The starting design is a nanobody of 118 residues directed at a xylose isomerase-like TIM barrel domain-containing protein from Bacillota. All structures and binding outcomes described here are computational predictions, not measurements.

Target sequence: MAGKLHIPVLNMHLSQGVYFTLPHRRVYLFEEYLQQYLRSIRLFRDKCEKMVGTGDVRICVENSSGYTAFQRQALAILLESPVFGLTFDIGHNHCIGGRDEALILEHGDRLCHFHFHDALPGKDHLPLGTGEIDLQKYLRLASQTDSRIVLETKTIDGLRRSARWINASV

Starting binder sequence: QVQLQESGGGLVQAGGSLRLSCAGSGRTFGILRMAWFRQAPGKEREFVSSIRVIDGDTVYRDSVKGRFTIARDNAANAVYLQMNSLKPEDTAVYYCAAKVEDSDYDYWGQGTQVTVSS

A model of the two together, with the target as the first chain:
Amino acid sequence: MAGKLHIPVLNMHLSQGVYFTLPHRRVYLFEEYLQQYLRSIRLFRDKCEKMVGTGDVRICVENSSGYTAFQRQALAILLESPVFGLTFDIGHNHCIGGRDEALILEHGDRLCHFHFHDALPGKDHLPLGTGEIDLQKYLRLASQTDSRIVLETKTIDGLRRSARWINASV
Amino acid sequence: QVQLQESGGGLVQAGGSLRLSCAGSGRTFGILRMAWFRQAPGKEREFVSSIRVIDGDTVYRDSVKGRFTIARDNAANAVYLQMNSLKPEDTAVYYCAAKVEDSDYDYWGQGTQVTVSS
Repeated sequence: MAGKLHIPVLNMHLSQGVYFTLPHRRVYLFEEYLQQYLRSIRLFRDKCEKMVGTGDVRICVENSSGYTAFQRQALAILLESPVFGLTFDIGHNHCIGGRDEALILEHGDRLCHFHFHDALPGKDHLPLGTGEIDLQKYLRLASQTDSRIVLETKTIDGLRRSARWINASV
Repeated sequence: QVQLQESGGGLVQAGGSLRLSCAGSGRTFGILRMAWFRQAPGKEREFVSSIRVIDGDTVYRDSVKGRFTIARDNAANAVYLQMNSLKPEDTAVYYCAAKVEDSDYDYWGQGTQVTVSS
């Protein structure tokens, strides 16, 4: 059973930031000015911690197009506060070759939600059972981390099909 | 409004090479990944390779690993696909695509034909 308090979750993504183009390269501000970026992340973390106070709210960071090196540092800073946690989107992860999984599972005790949809390379938000993700693996991981599963498809039929898949699999 | 234009397709014998180019124009700010997809006659469009624009992280379909190389030129807003050791099953229309948001490839080129004769 879930067993824990039913904590409201606010979901967010980390941004790549803005860039400008020089004659021979593109400059991404967060990458080029890493220390300023990380300082801003610390200020954001501290502000969120004050806003939540003693409230039971979790702010969870979701993987999207793969965590970059500077985003991994930002994530480490956010996770120093117990207000922050993780959302694991298994479809996003699949579409980038599985590269976020190791980082996310390293912080499995901070994992709040799984976002479930099936995927093929380059195509996500498929109904469960219609792609190539090892869905049973992630069902076991969600159970082991006492995480909630959110079904994510783009159509009502996809959602119904995914719900039927889940029901048949338990 | 991202506009994508592919070039470099053509006819080549099995074992040969081609290099596809994809030039992006318009508002290219915020592109997260650029990708190549392909569609053979009578088949569904399938993913070939993608590259993360900010740092060059790549993903490949298993059947092209070791033969195809995706590369980027961020200054030119361009992506390339070097295709070596081509096989007849690589025959398809190749599409360039761009992902701006966290969900889908929303921007597509018109495609360039690649034909590999045996």

Residues are numbered sequentially along each chain, not by an antibody scheme. In the binder's CDR1, Thr28 and Phe29 hydrogen-bond to target Tyr19, while Leu32 and Arg33 rest against target Ser65. CDR2 reaches the target's Ser65 to Thr68 loop, its Tyr28 and Phe70 rings, and its Arg99. CDR3 meets target His13, Ser64 and Lys154. The framework also takes part, lying against target Pro121 and Gly122 and hydrogen-bonding to target Arg26.

Each trial makes substitutions in the incumbent, the best binder so far, and is compared with it.

## Trial 1: Asp57 to Ser and Asp102 to Leu

Binder Asp57, which forms a salt bridge with target Arg99, becomes Ser, and Asp102, which hydrogen-bonds to target His13 and Ser64, becomes Leu. The modelled interaction gets much weaker, and the starting design stays. The variant has no reliable placement on the target. Losing either set of polar contacts could be responsible.

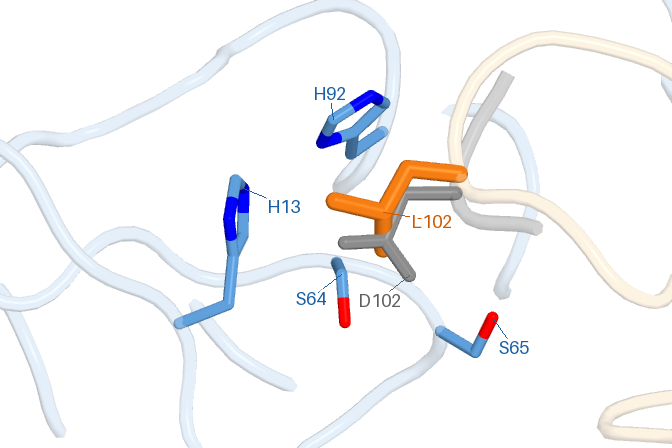
Binder Asp102 to Leu, laid onto the earlier design's pose, with the old side chain gray, the new one orange, and target His13, Ser64, Ser65 and His92 blue. The close-ups each come from a single predicted structure, whose polar contacts are dashed; the discussion ignores those that don't recur across predictions.

## Trial 2: Arg52 to Gln

Gln replaces binder Arg52, which hydrogen-bonds to the backbone of target Ser65 and Gly66 and leans on Thr68. The predicted effect is about neutral, so Arg stays. Gln keeps those backbone bonds, suggesting that hydrogen bonding matters more here than positive charge. Elsewhere, binder Asp55 engages target Thr68 and Ala69 but nears the like-charged Glu31, and some contacts with target Gln16, Tyr19 and His24 lapse.

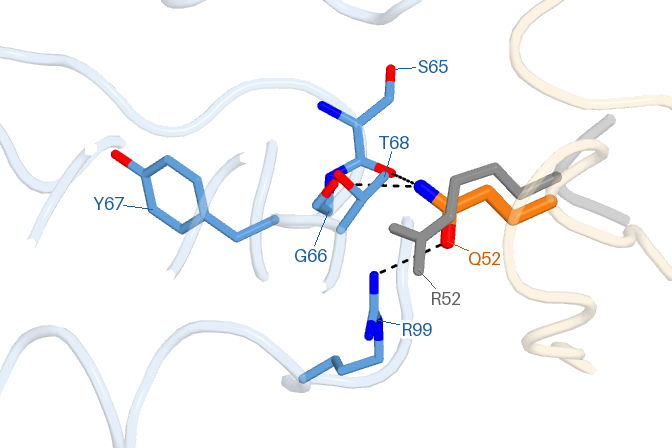
Binder Arg52 to Gln beside target Ser65, Gly66, Tyr67, Thr68 and Arg99.

## Trial 3: Arg33 to Glu

Binder Arg33 lies against target Ser65 and Ile96, and changing it to Glu reverses its charge. The predicted effect is strongly negative, and the substitution is dropped. No dependable pose emerges. A shorter, acidic side chain may sit poorly beside target Ile96, but the original contacts do not explain so large a loss.

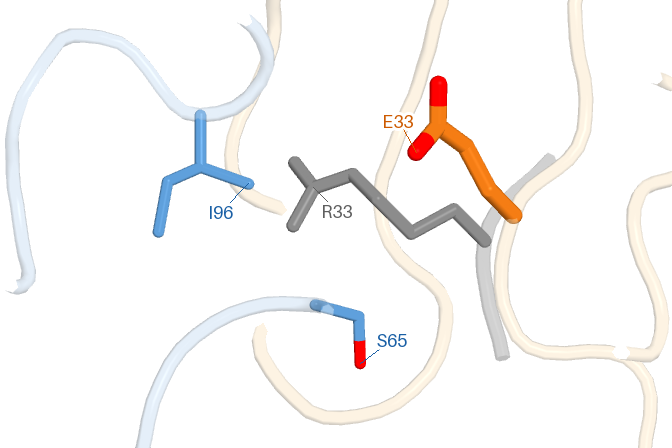
Binder Arg33 to Glu with target Ser65 and Ile96.

## Trial 4: Arg52 to Ile

Binder Arg52, the partner of the target backbone at Ser65 and Gly66, now becomes Ile. This leaves the modelled interaction much weaker and the incumbent in place. Although the new pose is uncertain, the comparison with Gln is informative. Arg and Gln can both donate side-chain hydrogen bonds, whereas branched, nonpolar Ile cannot and probably leaves that backbone unsatisfied.

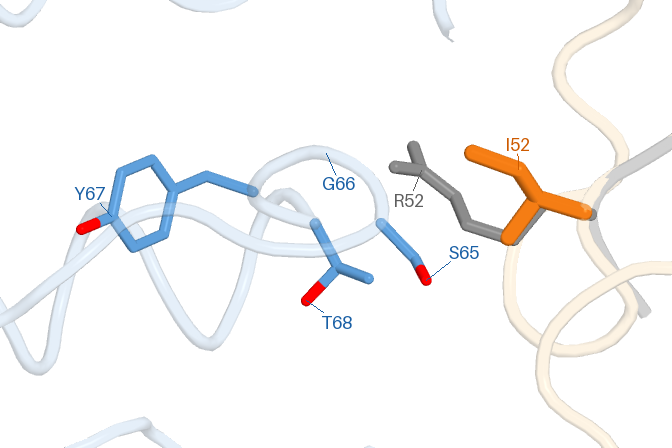
Binder Arg52 to Ile, laid onto the earlier design's pose, near target Ser65, Gly66, Tyr67 and Thr68.

## Trial 5: Asp55 to Ser

Binder Asp55, which only grazes target Thr68, is changed to Ser. The modelled interaction weakens sharply, and Asp is retained. The variant cannot be placed with confidence, and such a slight contact does not account for the result. Asp may help shape the CDR2 turn, as it often does in loops.

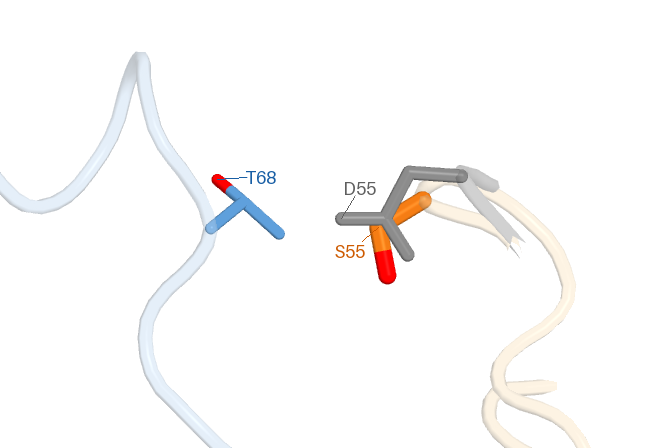
Binder Asp55 to Ser next to target Thr68.

## Trial 6: Leu32 to Ala

This substitution trims binder Leu32, which rests on target Gln16 and Ser65, to Ala. The modelled interaction is essentially unchanged, and Leu stays. Ala hardly reaches either residue, while binder Glu101 gains hydrogen bonds to target Ser15 and the Gln16 backbone. Either the bulk of Leu contributes little or the new bonds offset its loss.

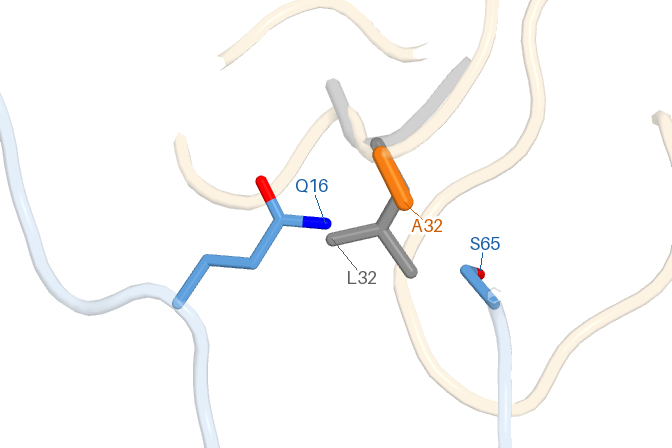
Binder Leu32 to Ala with target Gln16 and Ser65.

## Trial 7: Gly30 to Ser and Asp102 to Gly

Binder Gly30, in faint contact with target Tyr19, becomes Ser, while Asp102, bonded to target His13 and Ser64, becomes Gly. The predicted effect is negative, and neither is kept. There is no trustworthy pose to inspect. Gly removes a hydrogen-bonding side chain and may loosen CDR3, though the added side chain in CDR1 could also contribute.

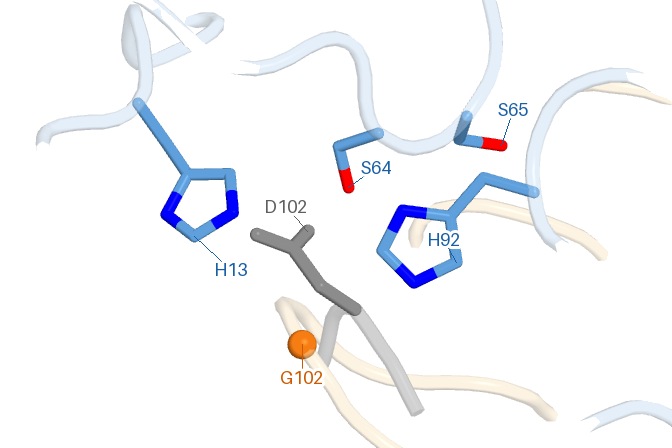
Binder Asp102 to Gly among target His13, Ser64, Ser65 and His92.

## Trial 8: Ile31 to Tyr

Binder Ile31 has no lasting contact with the target and is replaced by Tyr. The modelled interaction gets stronger, and this variant becomes the incumbent. The new ring only brushes target Tyr19. Around it, binder Arg33 gains a hydrogen bond to target Ser65 and binder Val53 settles against target Tyr19, while binder Thr28 and Phe29 lose their hydrogen bonds to that tyrosine. The benefit seems indirect, perhaps from a repositioned CDR1.

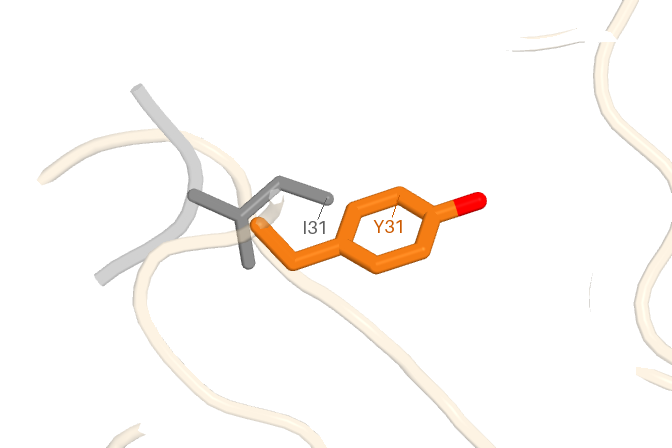
Binder Ile31 to Tyr, with no target residue near enough to be drawn.

## Trial 9: Asp57 to Trp

Trp takes the place of binder Asp57, the salt-bridge partner of target Arg99. The predicted effect is strongly negative, so Asp remains. No reliable pose is found. Trp both removes the charge and adds bulk, and since the variant carrying Ser here also fared badly, the lost charge pair is a plausible common cause.

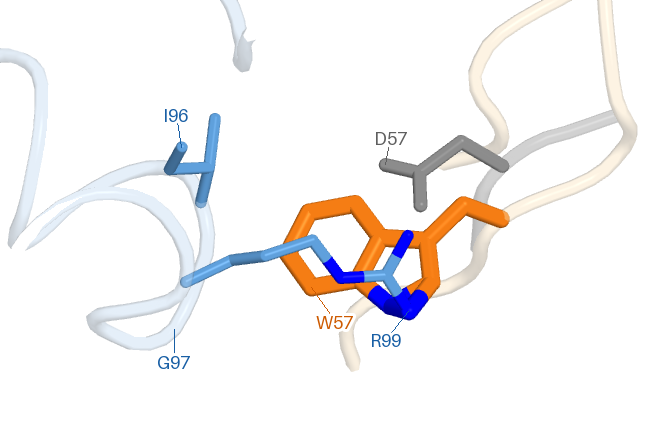
Binder Asp57 to Trp beside target Ile96, Gly97 and Arg99.

## Trial 10: Ile54 to His

Binder Ile54, which in the incumbent sits against target Gly17, Tyr19 and Tyr28, becomes His. A much weaker modelled interaction results, and Ile is kept. The variant's placement is unresolved. This largely aromatic patch probably suits a compact hydrophobic side chain better than a polar ring that needs hydrogen-bond partners when buried.

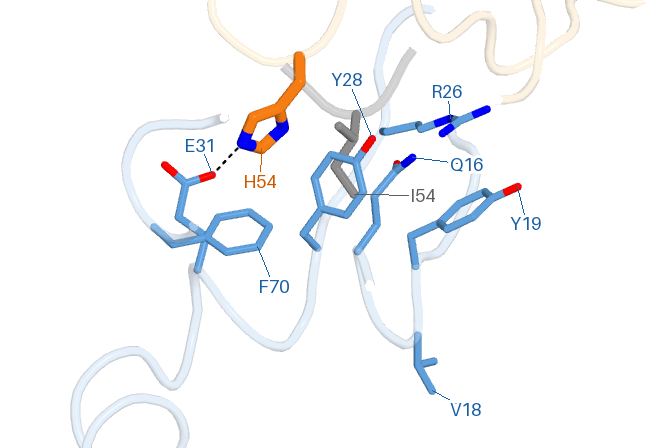
Binder Ile54 to His with target residues including Gln16, Tyr19, Tyr28 and Phe70.

## Trial 11: Arg33 to Tyr and Asp102 to Ser

Binder Arg33, now hydrogen-bonded to target Ser65 and close to the like-charged target Arg99, becomes Tyr. Binder Asp102, bonded to target Ser64, becomes Ser. The modelled interaction gets weaker, and the pair is set aside. Tyr still bonds to the backbone of target Ser65, but the new Ser makes no steady contact. That lost reach may explain the decline, although neither substitution is tested alone.

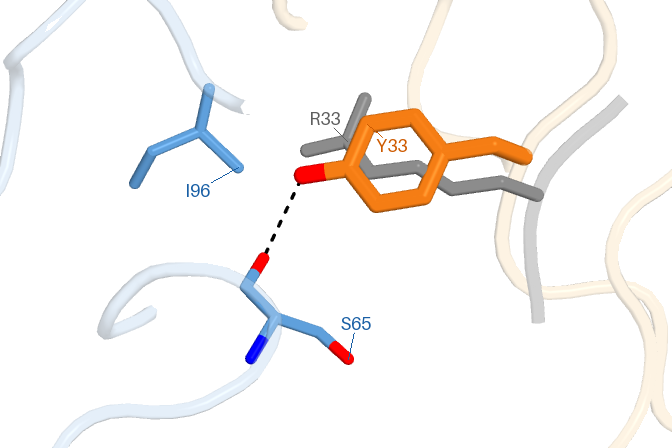
Binder Arg33 to Tyr near target Ser65 and Ile96.

## Trial 12: Arg52 to Asn and Val53 to Leu

Asn replaces binder Arg52, which bonds to the target backbone at Ser65 and Gly66, and Leu replaces binder Val53, which touches target Tyr19. Their joint predicted effect is strongly negative, and the incumbent stands. No convincing pose results. Asn is one carbon shorter than the tolerated Gln and may fall short of the backbone, but crowding by Leu cannot be excluded.

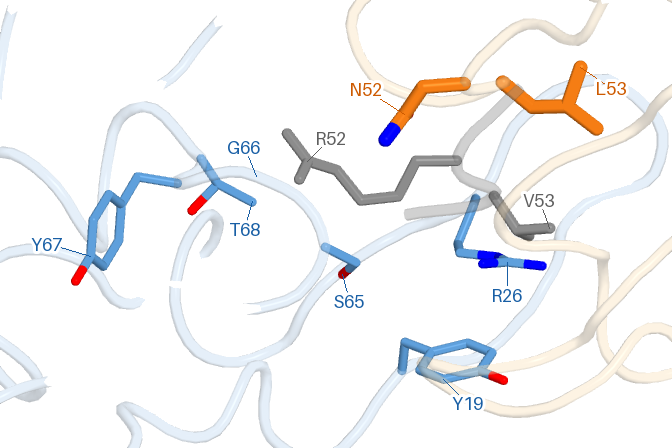
Binder Arg52 to Asn and Val53 to Leu with target Tyr19, Arg26 and Ser65 through Thr68.

## Trial 13: Leu32 to Asp

Binder Leu32, still lying against target Gln16 and Ser65, is changed to Asp. The modelled interaction gets much stronger, and Asp32 joins Tyr31 in the incumbent. Asp hydrogen-bonds to the same residues that Leu merely touched. The backbones of binder Phe29 and Gly30 also gain bonds to target Tyr19, though some contacts elsewhere lapse, including that of binder Val53 with this tyrosine. Since Ala made little difference, the gain probably comes from satisfying polar partners and not simply from removing Leu.

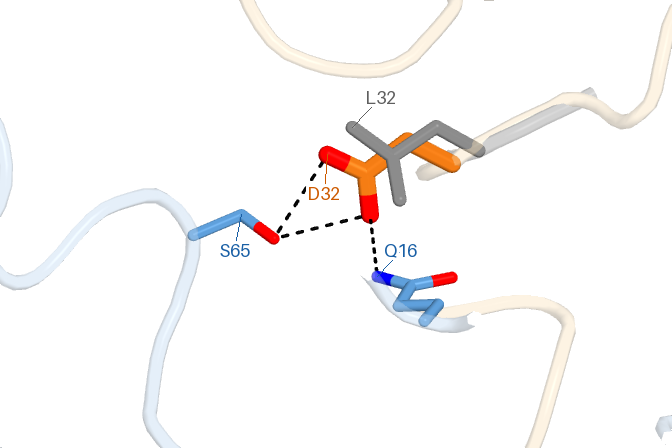
Binder Leu32 to Asp beside target Gln16 and Ser65.

## Trial 14: Glu101 to Ser

In the incumbent, binder Glu101 hydrogen-bonds to target Ser15 and the backbone of Gln16. Shortening it to Ser has a strongly negative predicted effect, so Glu stays. Ser makes no persistent contact with the target. The position appears to need the reach of Glu, and possibly its carboxylate.

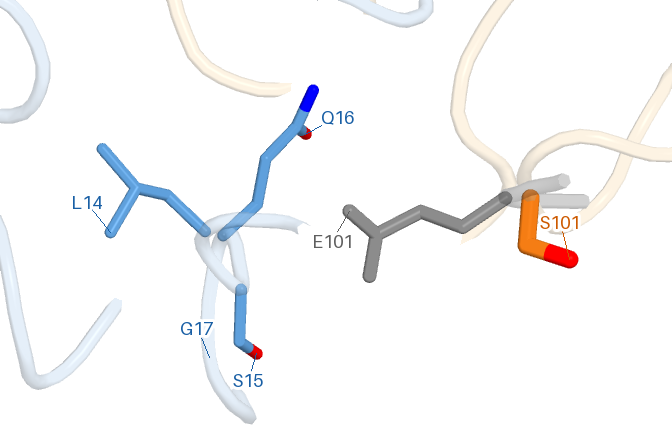
Binder Glu101 to Ser alongside target Leu14, Ser15, Gln16 and Gly17.

## Trial 15: Phe29 to Tyr

Binder Phe29, whose backbone hydrogen-bonds to target Tyr19, becomes Tyr. The modelled interaction holds about level, and Phe is retained. The same bond persists, which fits a contact made by the main chain and indifferent to an extra hydroxyl on the ring.

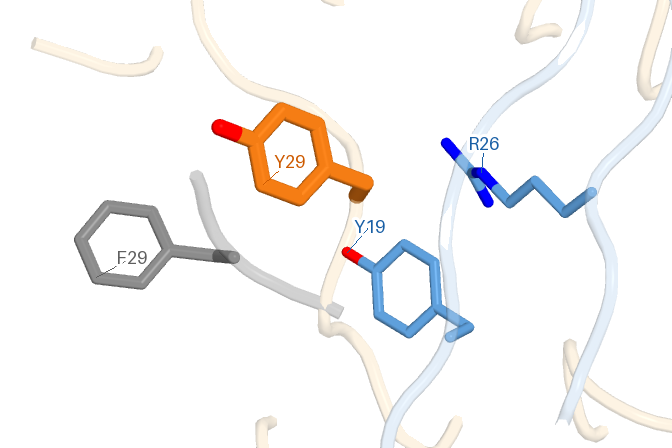
Binder Phe29 to Tyr, with the old binder laid onto the new pose, near target Tyr19 and Arg26.

## Trial 16: Val53 to Met and Asp102 to Gln

Binder Val53, now only skimming target Arg26 and Tyr28, becomes Met, and Asp102, bonded to target Ser64, becomes Gln. The predicted effect is positive, and both substitutions enter the incumbent. Met has no steady target contact, whereas Gln keeps the bond to target Ser64 and adds hydrogen bonding and packing with His13. Binder Asn74 also engages target Arg26, while binder Phe29 loses its bond to target Tyr19. The longer reach of Gln is a plausible explanation, but Met may help indirectly.

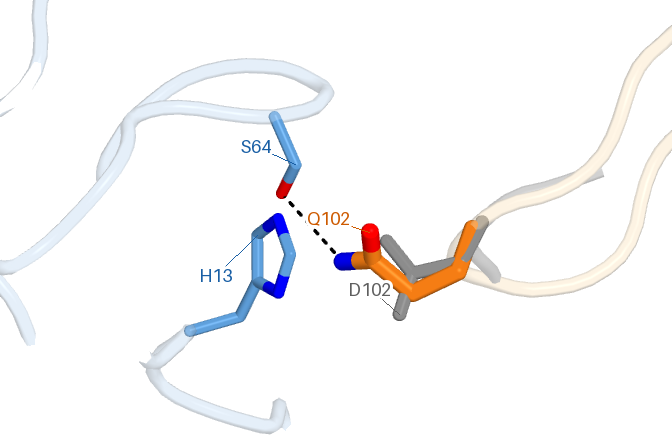
Binder Asp102 to Gln with target His13 and Ser64.

## Trial 17: Asp32 to Tyr

Tyr replaces binder Asp32, the hydrogen-bond partner of target Gln16 and Ser65. The modelled interaction becomes far weaker, and Asp is kept. The ring rests on target Gln16 without those bonds. Binder Arg33 also loses its bond to target Ser65, and binder Glu101 its bonds to target Ser15 and Gln16, suggesting that a bulky residue here displaces its neighbours.

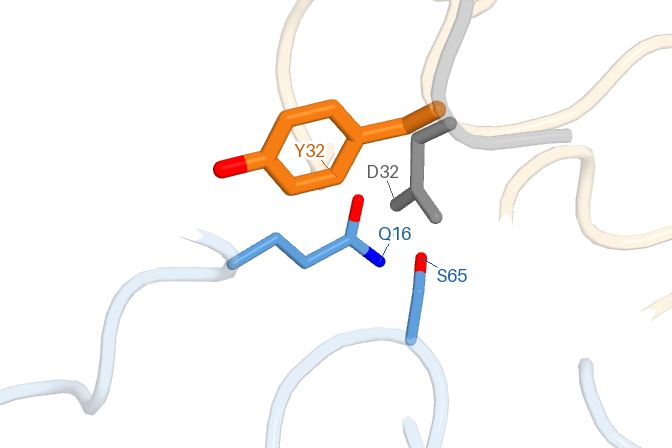
Binder Asp32 to Tyr next to target Gln16 and Ser65.

## Trial 18: Gly30 to Lys and Gln102 to Ser

Binder Gly30, whose backbone bonds to target Tyr19, becomes Lys, and Gln102, bonded to target His13 and Ser64, becomes Ser. The predicted effect is strongly negative, and the incumbent is unchanged. The pose is too uncertain to read. Ser may again be too short, and Lys may disfavor a backbone shape that Gly allows, but their effects cannot be separated.

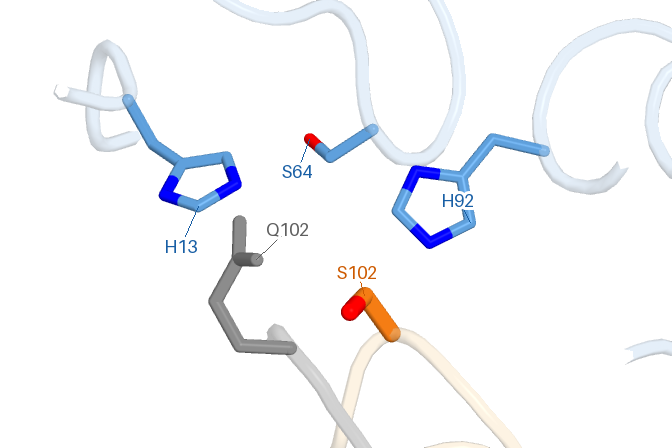
Binder Gln102 to Ser, laid onto the earlier design's pose, near target His13, Ser64 and His92.

## The resulting design

The overall best is the design from trial 16, carrying Ile31 to Tyr, Leu32 to Asp, Val53 to Met and Asp102 to Gln. Its modelled interaction is much stronger than that of the starting design, and its interface is predicted with confidence.

Final binder sequence: QVQLQESGGGLVQAGGSLRLSCAGSGRTFGYDRMAWFRQAPGKEREFVSSIRMIDGDTVYRDSVKGRFTIARDNAANAVYLQMNSLKPEDTAVYYCAAKVEQSDYDYWGQGTQVTVSS

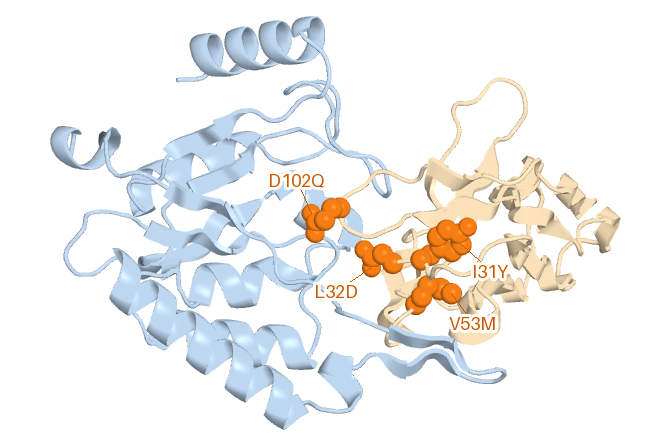
The whole final complex, with the target pale blue, the binder pale orange and the side chains that differ from the start as orange spheres.

## What this target wants from a binder

The predictions favor polar side chains of suitable length facing the target's His13 to Gln16 and Ser64 to Gly66 loops. The clearest case is binder position 32, where Asp does far better than Leu or Tyr. Position 52 favors a long hydrogen-bond donor, Arg or Gln, and position 101 favors Glu over Ser. At 102, Gln or Asp maintains contact with target Ser64. Every variant with Leu, Gly or Ser there fares worse, although each carries a second substitution.

Around this polar centre, the predictions favor hydrophobic Ile54 against target Tyr28 and Phe70, and acidic Asp57 opposite target Arg99. Binder Tyr31 and Asp55 are also favored despite little direct contact. Other binder contacts are untested but sensible to preserve: Phe37 and Phe47 at the target's Pro121 and Gly122 loop, Asn74 and Asn77 at target Arg26, and Asp104 at target Lys154.

On the binder, the predictions argue against a bulky ring at 32, Glu at 33, nonpolar Ile at 52, His at 54, Trp in place of the acid at 57, and Ser in place of the acids at 55 and 101.